Client: A phenylalanine sits between a proline and an aspartate in a loop of my target, Ribonuclease 3 from Alphaproteobacteria. I have an 88-residue minibinder to develop against this protein.

The target is: MSTDSLVRLQDNLGYTFQDKALLDQALRHSSATKQNQQSYERLEFLGDRILGLCVAELLYQIYPFDKEGALAQRHSALVCEDVLAQIAQDLSLGVLIQGETKNFSKNRPSVLADAVEALIAVVYLEKGLSEVQKVIKKFWRPLIAEMTTAPKDPKSALQEWAHKHNKNAPLYSLIKRSGPDHDPLFTVQVSLDKTRQETAQGSSLKQAEKNAAIALLKGLNKQSVE

The starting binder is: DEDEDEDEREARIRDVMERFLALAERRLAKLYERLGFDEEDVKLMKLIIQSFFHYVIEEHGLGDGSDAEVQALWEGFKDFVPAIVARR

Co-folded model of the target and the binder:
Amino acid sequence: MSTDSLVRLQDNLGYTFQDKALLDQALRHSSATKQNQQSYERLEFLGDRILGLCVAELLYQIYPFDKEGALAQRHSALVCEDVLAQIAQDLSLGVLIQGETKNFSKNRPSVLADAVEALIAVVYLEKGLSEVQKVIKKFWRPLIAEMTTAPKDPKSALQEWAHKHNKNAPLYSLIKRSGPDHDPLFTVQVSLDKTRQETAQGSSLKQAEKNAAIALLKGLNKQSVE
Amino acid sequence: DEDEDEDEREARIRDVMERFLALAERRLAKLYERLGFDEEDVKLMKLIIQSFFHYVIEEHGLGDGSDAEVQALWEGFKDFVPAIVARR
């Protein structure tokens, strides 16, 4: 890794690495080595637990009135692969990871996420919990600030959108029920009008309706920019 | 009232929550300025205020939705403000 790339990574993290061999290990995909202990997997294992602890502590402090179920739901949303991959993109890790490609930024979100966790482990191993908490707080506190107090039910959110825009209430229709009786698949359509409609599937009628509302809301949000 | 459906009850809860949030934000505005709250801090405080509201509704239920109820929610919440800002 070049000196410029290292300085940029450290500036973005707000942390200066001490053990460059350990940093290189955190940024090595298994495709770059035949020895598993030389790639990021063991660091990822440790980093996953450290991240989980630090994010749980942030949520505990920020949401003193939430019950454990709501905290767990928020925690899962914050430490998922998509979130970790986005942080990796913000850090430009895809071009820093050694492996089968020179750039992991495209279509490799699991590798990107693993590298973030591995970097967290390096910070922890070098400077302990207090320092890694600062790094995690820097990146996760803004994400928490963008969350709502509770995930809004997508059917309720779509009904509110329709009301605000003087549209009829959403109409849900079961299109078909398929699959074996012990593992059914429901296909549902939601419609606001002839042009605003979506279909989705789920393992229950309620889940299919929620998924259809989610899909329609995504389309409506894209249209509002134009 | 006792035959109120889920959608009507949820709308009443949301109305009271929005009025409570607006009151709390007005009452905290000078504190935010004095403590140098940025946009992230304000967003986090909004989430905490909403979480307190849902806690109260779950423990005590929704009252009459009056301005007096909204004021009582503020009176209950304000006692937690010093601890919340100290953890910032």

Consultant: None of these binders has been made or assayed; structures and outcomes alike are computed. The starting design is our running best, though it has no reliably predicted placement on the target.

Client: Then binder F52, in helix 2, has no known partners. Estimate whether F52→L improves, impairs or maintains binding.

Consultant: It is predicted to maintain it. L52 rests against target P64 and F65, but those contacts bring no clear advantage, so F52 stays.

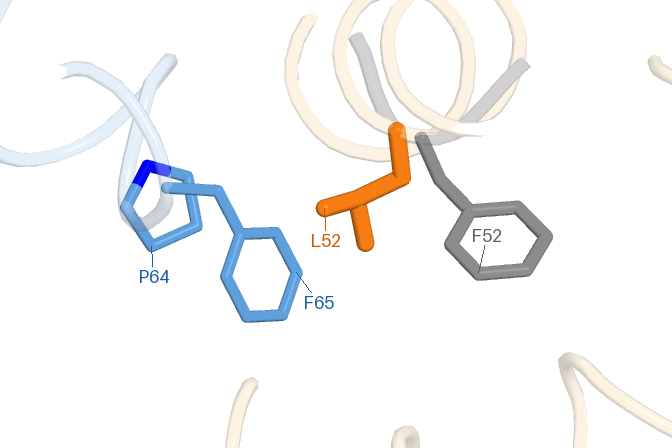
F52→L beside target P64 and F65, with the old side chain gray, the new one orange and target residues blue. Only one of the repeated predictions is pictured each time, with dashes for its possible hydrogen bonds; the discussion ignores those that don't recur across predictions.

Client: Binder L44, also in helix 2, has no assignable contacts either. Is predicted binding better after L44→A, or not?

Consultant: Not better; it's worse. The placement stays uncertain, so I can only infer that trimming leucine removes useful nonpolar surface.

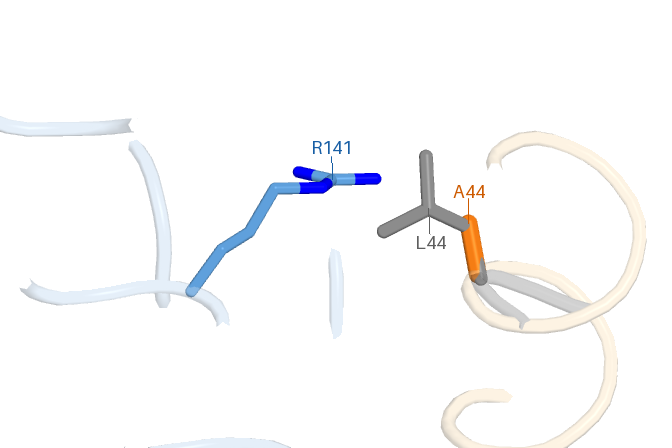
L44→A, shown with target R141.

Client: Could you let me know whether E58→V, at another helix 2 position without established partners, is likely to hurt the interaction?

Consultant: Yes, it is predicted to hurt. There is no dependable complex to explain why, though valine generally suits helices less well than glutamate.

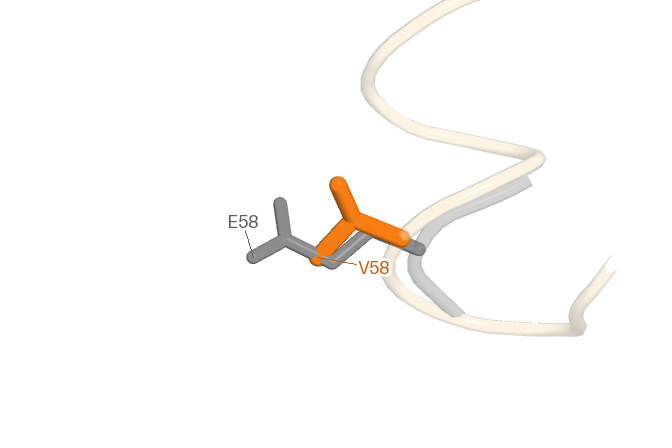
E58→V, with no target residue near enough to draw.

Client: Binder S51, in helix 2, likewise lacks defined contacts. Would swapping the running best for the S51→T variant improve our hit?

Consultant: No, a predicted setback, with the docking still unresolved. Threonine's branch near the backbone may fit this helical position poorly.

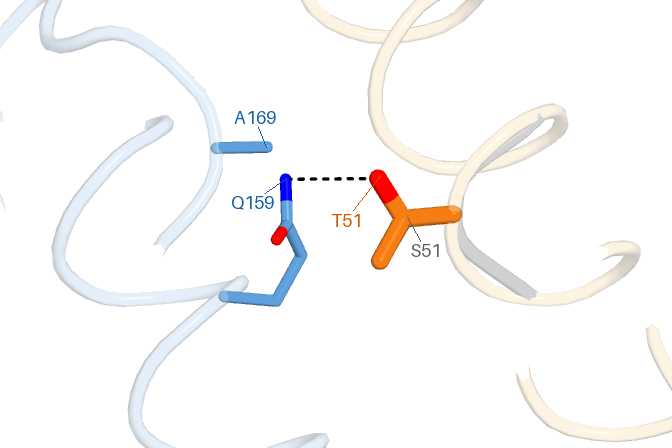
S51→T, shown with target Q159 and A169.

Client: In helix 1, binder R14 has no identified partner. If the binder carried R14→T, would its predicted binding get stronger?

Consultant: No, it is expected to stay about the same. The binder still finds no convincing seat, and the starting design remains the running best.

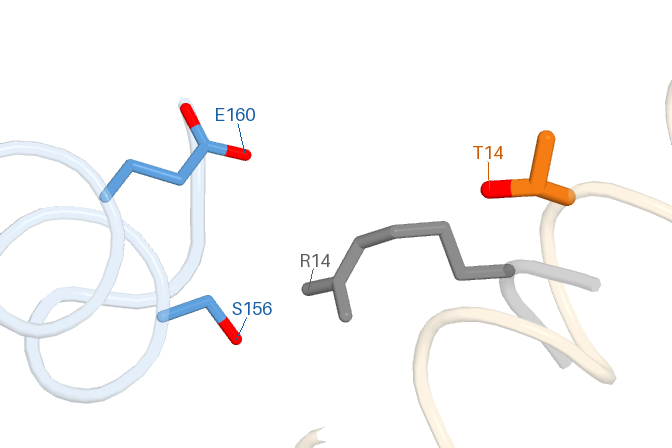
R14→T, shown with target S156 and E160.

Client: Back in helix 2, the contacts of binder I48 are also undetermined. Estimate whether I48→T improves, impairs or maintains binding.

Consultant: It improves predicted binding greatly. The binder now has a defined placement, with T48 hydrogen-bonding to the backbone of target I62 and lying against P64. Threonine keeps isoleucine's branching but adds a hydroxyl, which probably fixes the helix in register beside the target loop. T48 is carried forward.

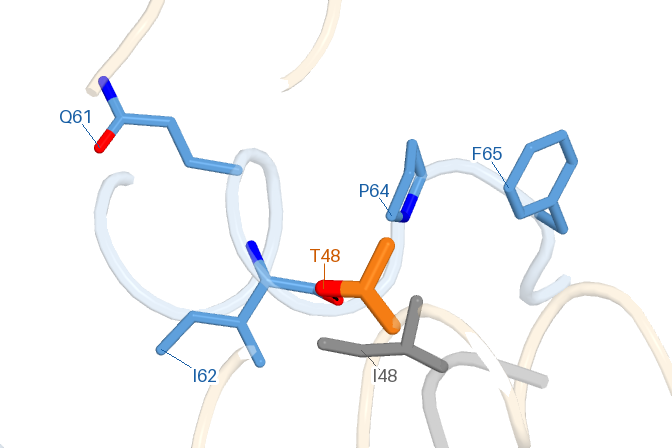
I48→T among target Q61, I62, P64 and F65.

Client: In this running best, binder E58 forms a salt bridge with target K67. Is predicted binding better after E58→R, or not?

Consultant: It's far worse. R58 pairs with target D66 but lies near the positive R74, and the binder shifts. New contacts form, including binder L47 with target A145, while others go, including the salt bridge from binder D41 to target R141. Reversing the charge plausibly upsets the whole arrangement.

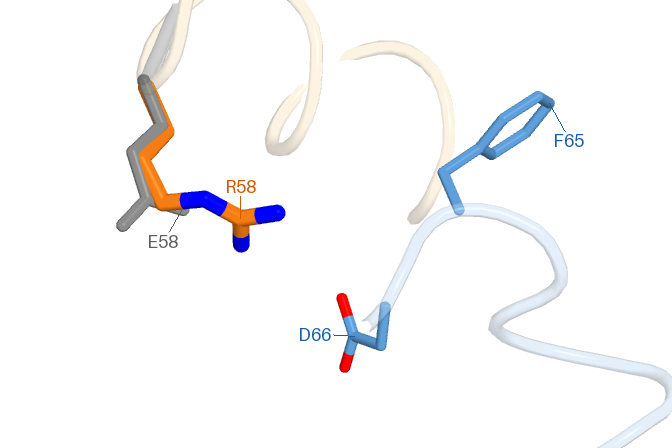
E58→R, shown with target F65 and D66.

Client: Binder F52 now leans on target F65. Could you tell me whether F52→K is likely to hurt the interaction?

Consultant: Yes, the predicted harm is large, and the binder no longer docks reliably. Since leucine is tolerated in the starting design, I infer that this position needs a nonpolar side chain to meet the target's ring.

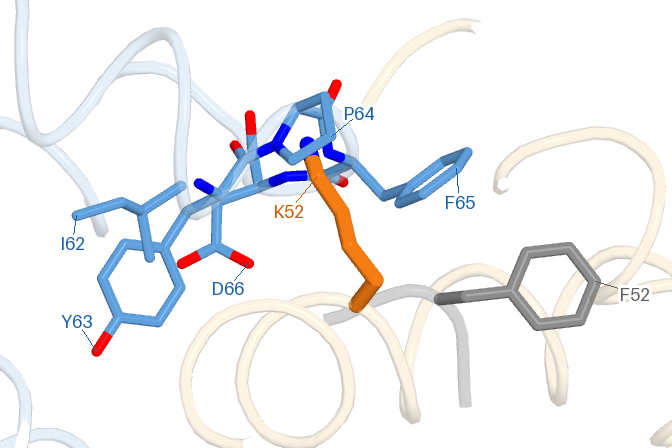
F52→K, shown with target I62, Y63, P64, F65 and D66.

Client: Binder E40, in helix 2, touches target R141 and P142 and forms a salt bridge with R141. Would swapping the running best for the E40→L variant improve our hit?

Consultant: Yes, a predicted improvement. L40 touches both residues without the salt bridge, and binder R88 gains a hydrogen bond to the backbone of target Q61. Covering proline's ring and arginine's hydrocarbon stem may be worth more here than pairing charges. L40 joins T48 in the running best.

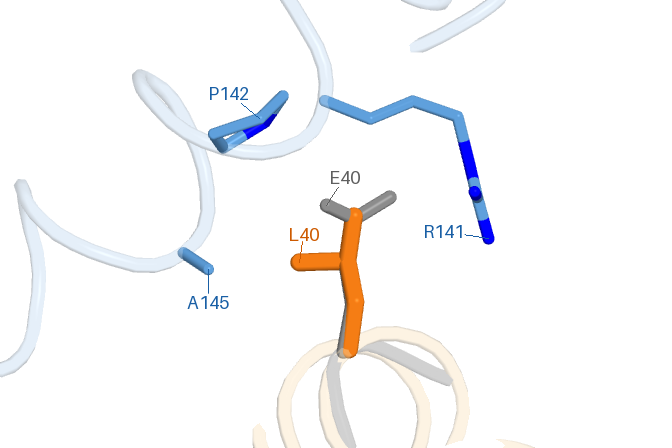
E40→L beside target R141, P142 and A145.

Client: Binder F77, in helix 3, only grazes target F65. If the binder carried F77→W, would its predicted binding get stronger?

Consultant: No, it is expected to weaken instead. W77 does settle against target F65, but binder I84 loses that ring, and binder R88 loses its bond to target Q61. The bulkier side chain seems to displace more than it adds.

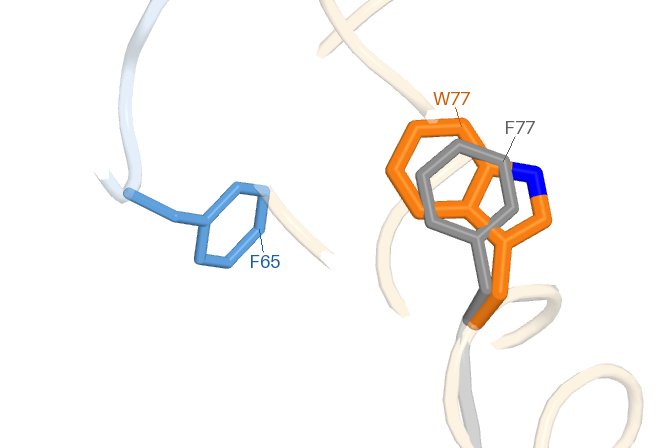
F77→W beside target F65.

Client: Binder E18, in helix 1, makes no lasting contact with the target. Estimate whether E18→D improves, impairs or maintains binding.

Consultant: It maintains predicted binding, probably because D18 also stays off the interface. Binder S51 loses its hydrogen bond to the backbone of target F65 without evident cost. We keep E18.

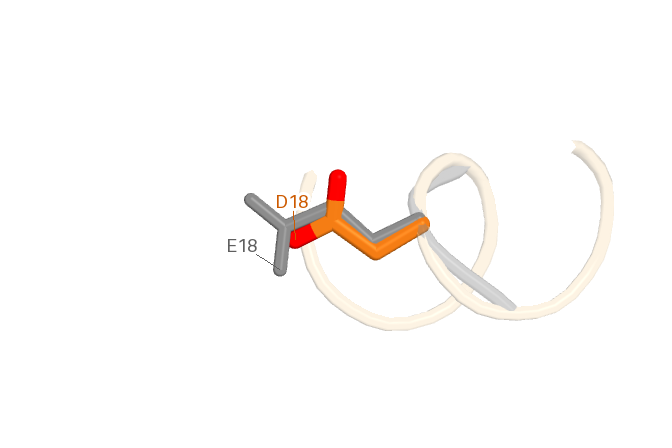
E18→D, with no target residue near enough to draw.

Client: Binder K43, in helix 2, lies against target A145. Is predicted binding better after K43→Q, or not?

Consultant: No, it's much worse. Q43 meets target R141 instead, the binder moves, and its S51 loses hydrogen bonds to the backbone of target F65 and D66. Lysine's long stem or its charge may keep the helix aligned.

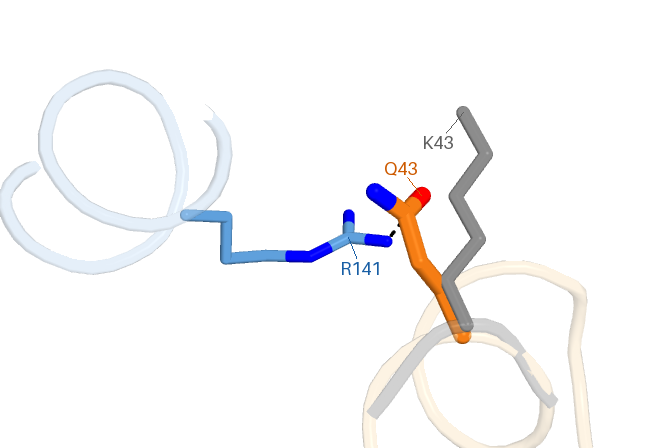
K43→Q beside target R141.

Client: Binder F80, in helix 3, contacts target F65. Could you let me know whether F80→Y is likely to hurt the interaction?

Consultant: No, the predicted interaction stays about the same. Y80 still contacts target F65, suggesting that the ring does the work and the hydroxyl adds little. F80 stays.

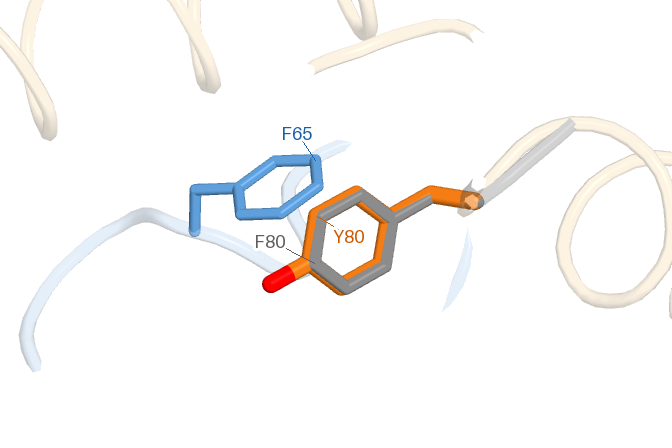
F80→Y beside target F65.

Client: Binder S51 touches target Y63 and F65, and hydrogen-bonds to the backbone of F65 and D66 and to the D66 side chain. Would swapping the running best for the S51→N variant improve our hit?

Consultant: Yes, a computed improvement. N51 keeps those contacts except the bond to the D66 backbone. Binder R87 now reaches target Q61, while binder E58 and I84 lose target K67 and F65, respectively. That exchange doesn't clearly explain the gain. Perhaps the longer amide bonds with better geometry, without threonine's branch near the backbone. N51 is carried forward.

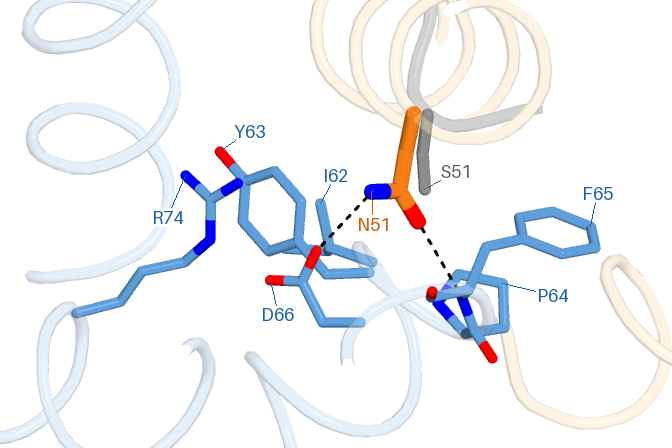
S51→N among target I62, Y63, P64, F65, D66 and R74.

Client: Binder K43 still rests on target A145. If the binder carried K43→D, would its predicted binding get stronger?

Consultant: No, it is expected to weaken sharply. D43 meets target R141 and the binder shifts. Its L40 and L44 pick up target K137 but lose P142 and I62, respectively, and its D41 loses the salt bridge to target R141. Neutral glutamine also fares badly, so losing lysine probably matters beyond adding negative charge.

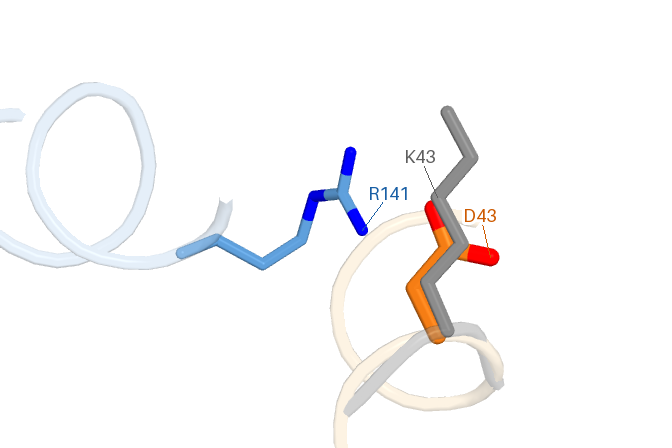
K43→D beside target R141.

Client: Binder L40 covers target R141 and P142. Estimate whether L40→N improves, impairs or maintains binding.

Consultant: It impairs predicted binding. N40 keeps target P142 but loses R141. Leucine thus beats both glutamate and asparagine, which points to a preference for nonpolar bulk.

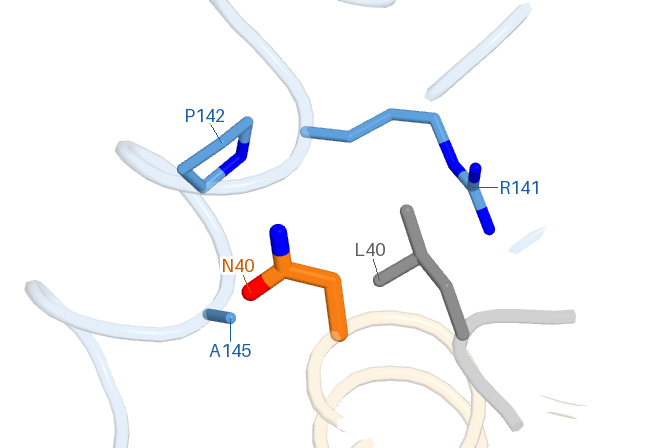
L40→N beside target R141, P142 and A145.

Client: Binder R14 has no persistent target contact in the running best. Is predicted binding better after R14→W, or not?

Consultant: Not better; essentially unchanged. W14 reaches target P151 and K152, but this patch outside the main site apparently contributes little. R14 stays.

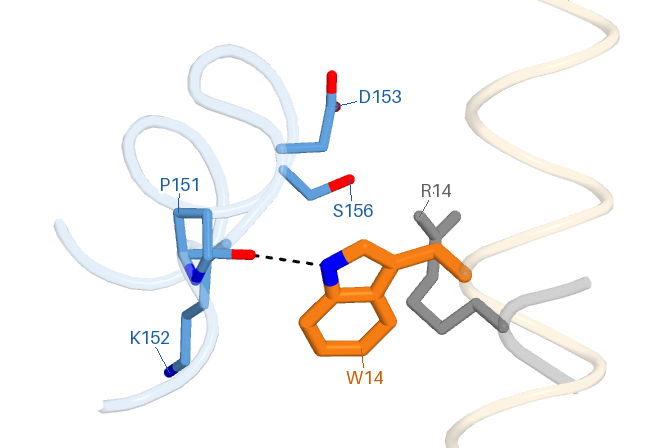
R14→W, shown with target P151, K152, D153 and S156.

Client: Binder E10, in helix 1, also has no regular partner on the target. Could you tell me whether E10→W is likely to hurt the interaction?

Consultant: No, the modelled interaction stays much the same. W10 finds no stable contact either, which probably explains the indifference. We keep E10.

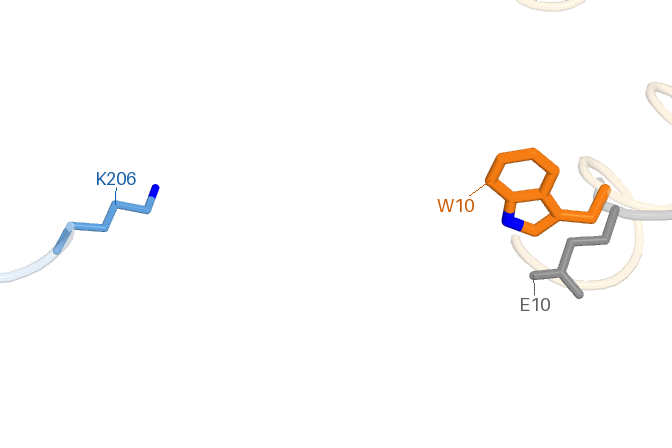
E10→W, shown with target K206.

Client: Which design comes out best overall?

Consultant: The one carrying I48→T, E40→L and S51→N. It is predicted to bind far better than the start, with a confidently modelled interface.

Its sequence is: DEDEDEDEREARIRDVMERFLALAERRLAKLYERLGFDELDVKLMKLTIQNFFHYVIEEHGLGDGSDAEVQALWEGFKDFVPAIVARR

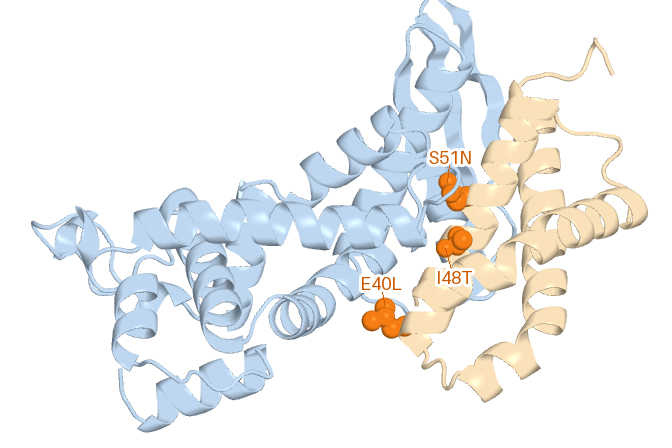
The whole final complex, with the target pale blue, the binder pale orange and the side chains from E40→L, I48→T and S51→N as orange spheres.

Client: So what does this target want from a binder?

Consultant: The predictions favor binder helix 2 spanning two target patches. At the loop from Y63 to D66, they favor compact hydrogen-bonding side chains: binder T48 for the backbone of neighbouring target I62, and binder N51 for target D66 and the F65 backbone. Aromatic binder residues F52, Y55 and F80 gather around target F65.

At the target helix from R141 to A145, they favor nonpolar binder L40 on target R141 and P142, and binder K43 on A145. Binder L44 and L47 link target I62 and I144, binder D41 pairs with target R141, and binder R87 and R88 meet target Q61. The roles of binder D41, L47, Y55, R87 and R88 rest on modelled contacts alone.

The predictions argue against positive charge at binder positions 52 and 58, glutamine or aspartate at 43, polar side chains at 40 and tryptophan at 77. In the starting design, they also disfavor alanine at 44, threonine at 51 and valine at 58. The edits tried in helix 1 make little difference.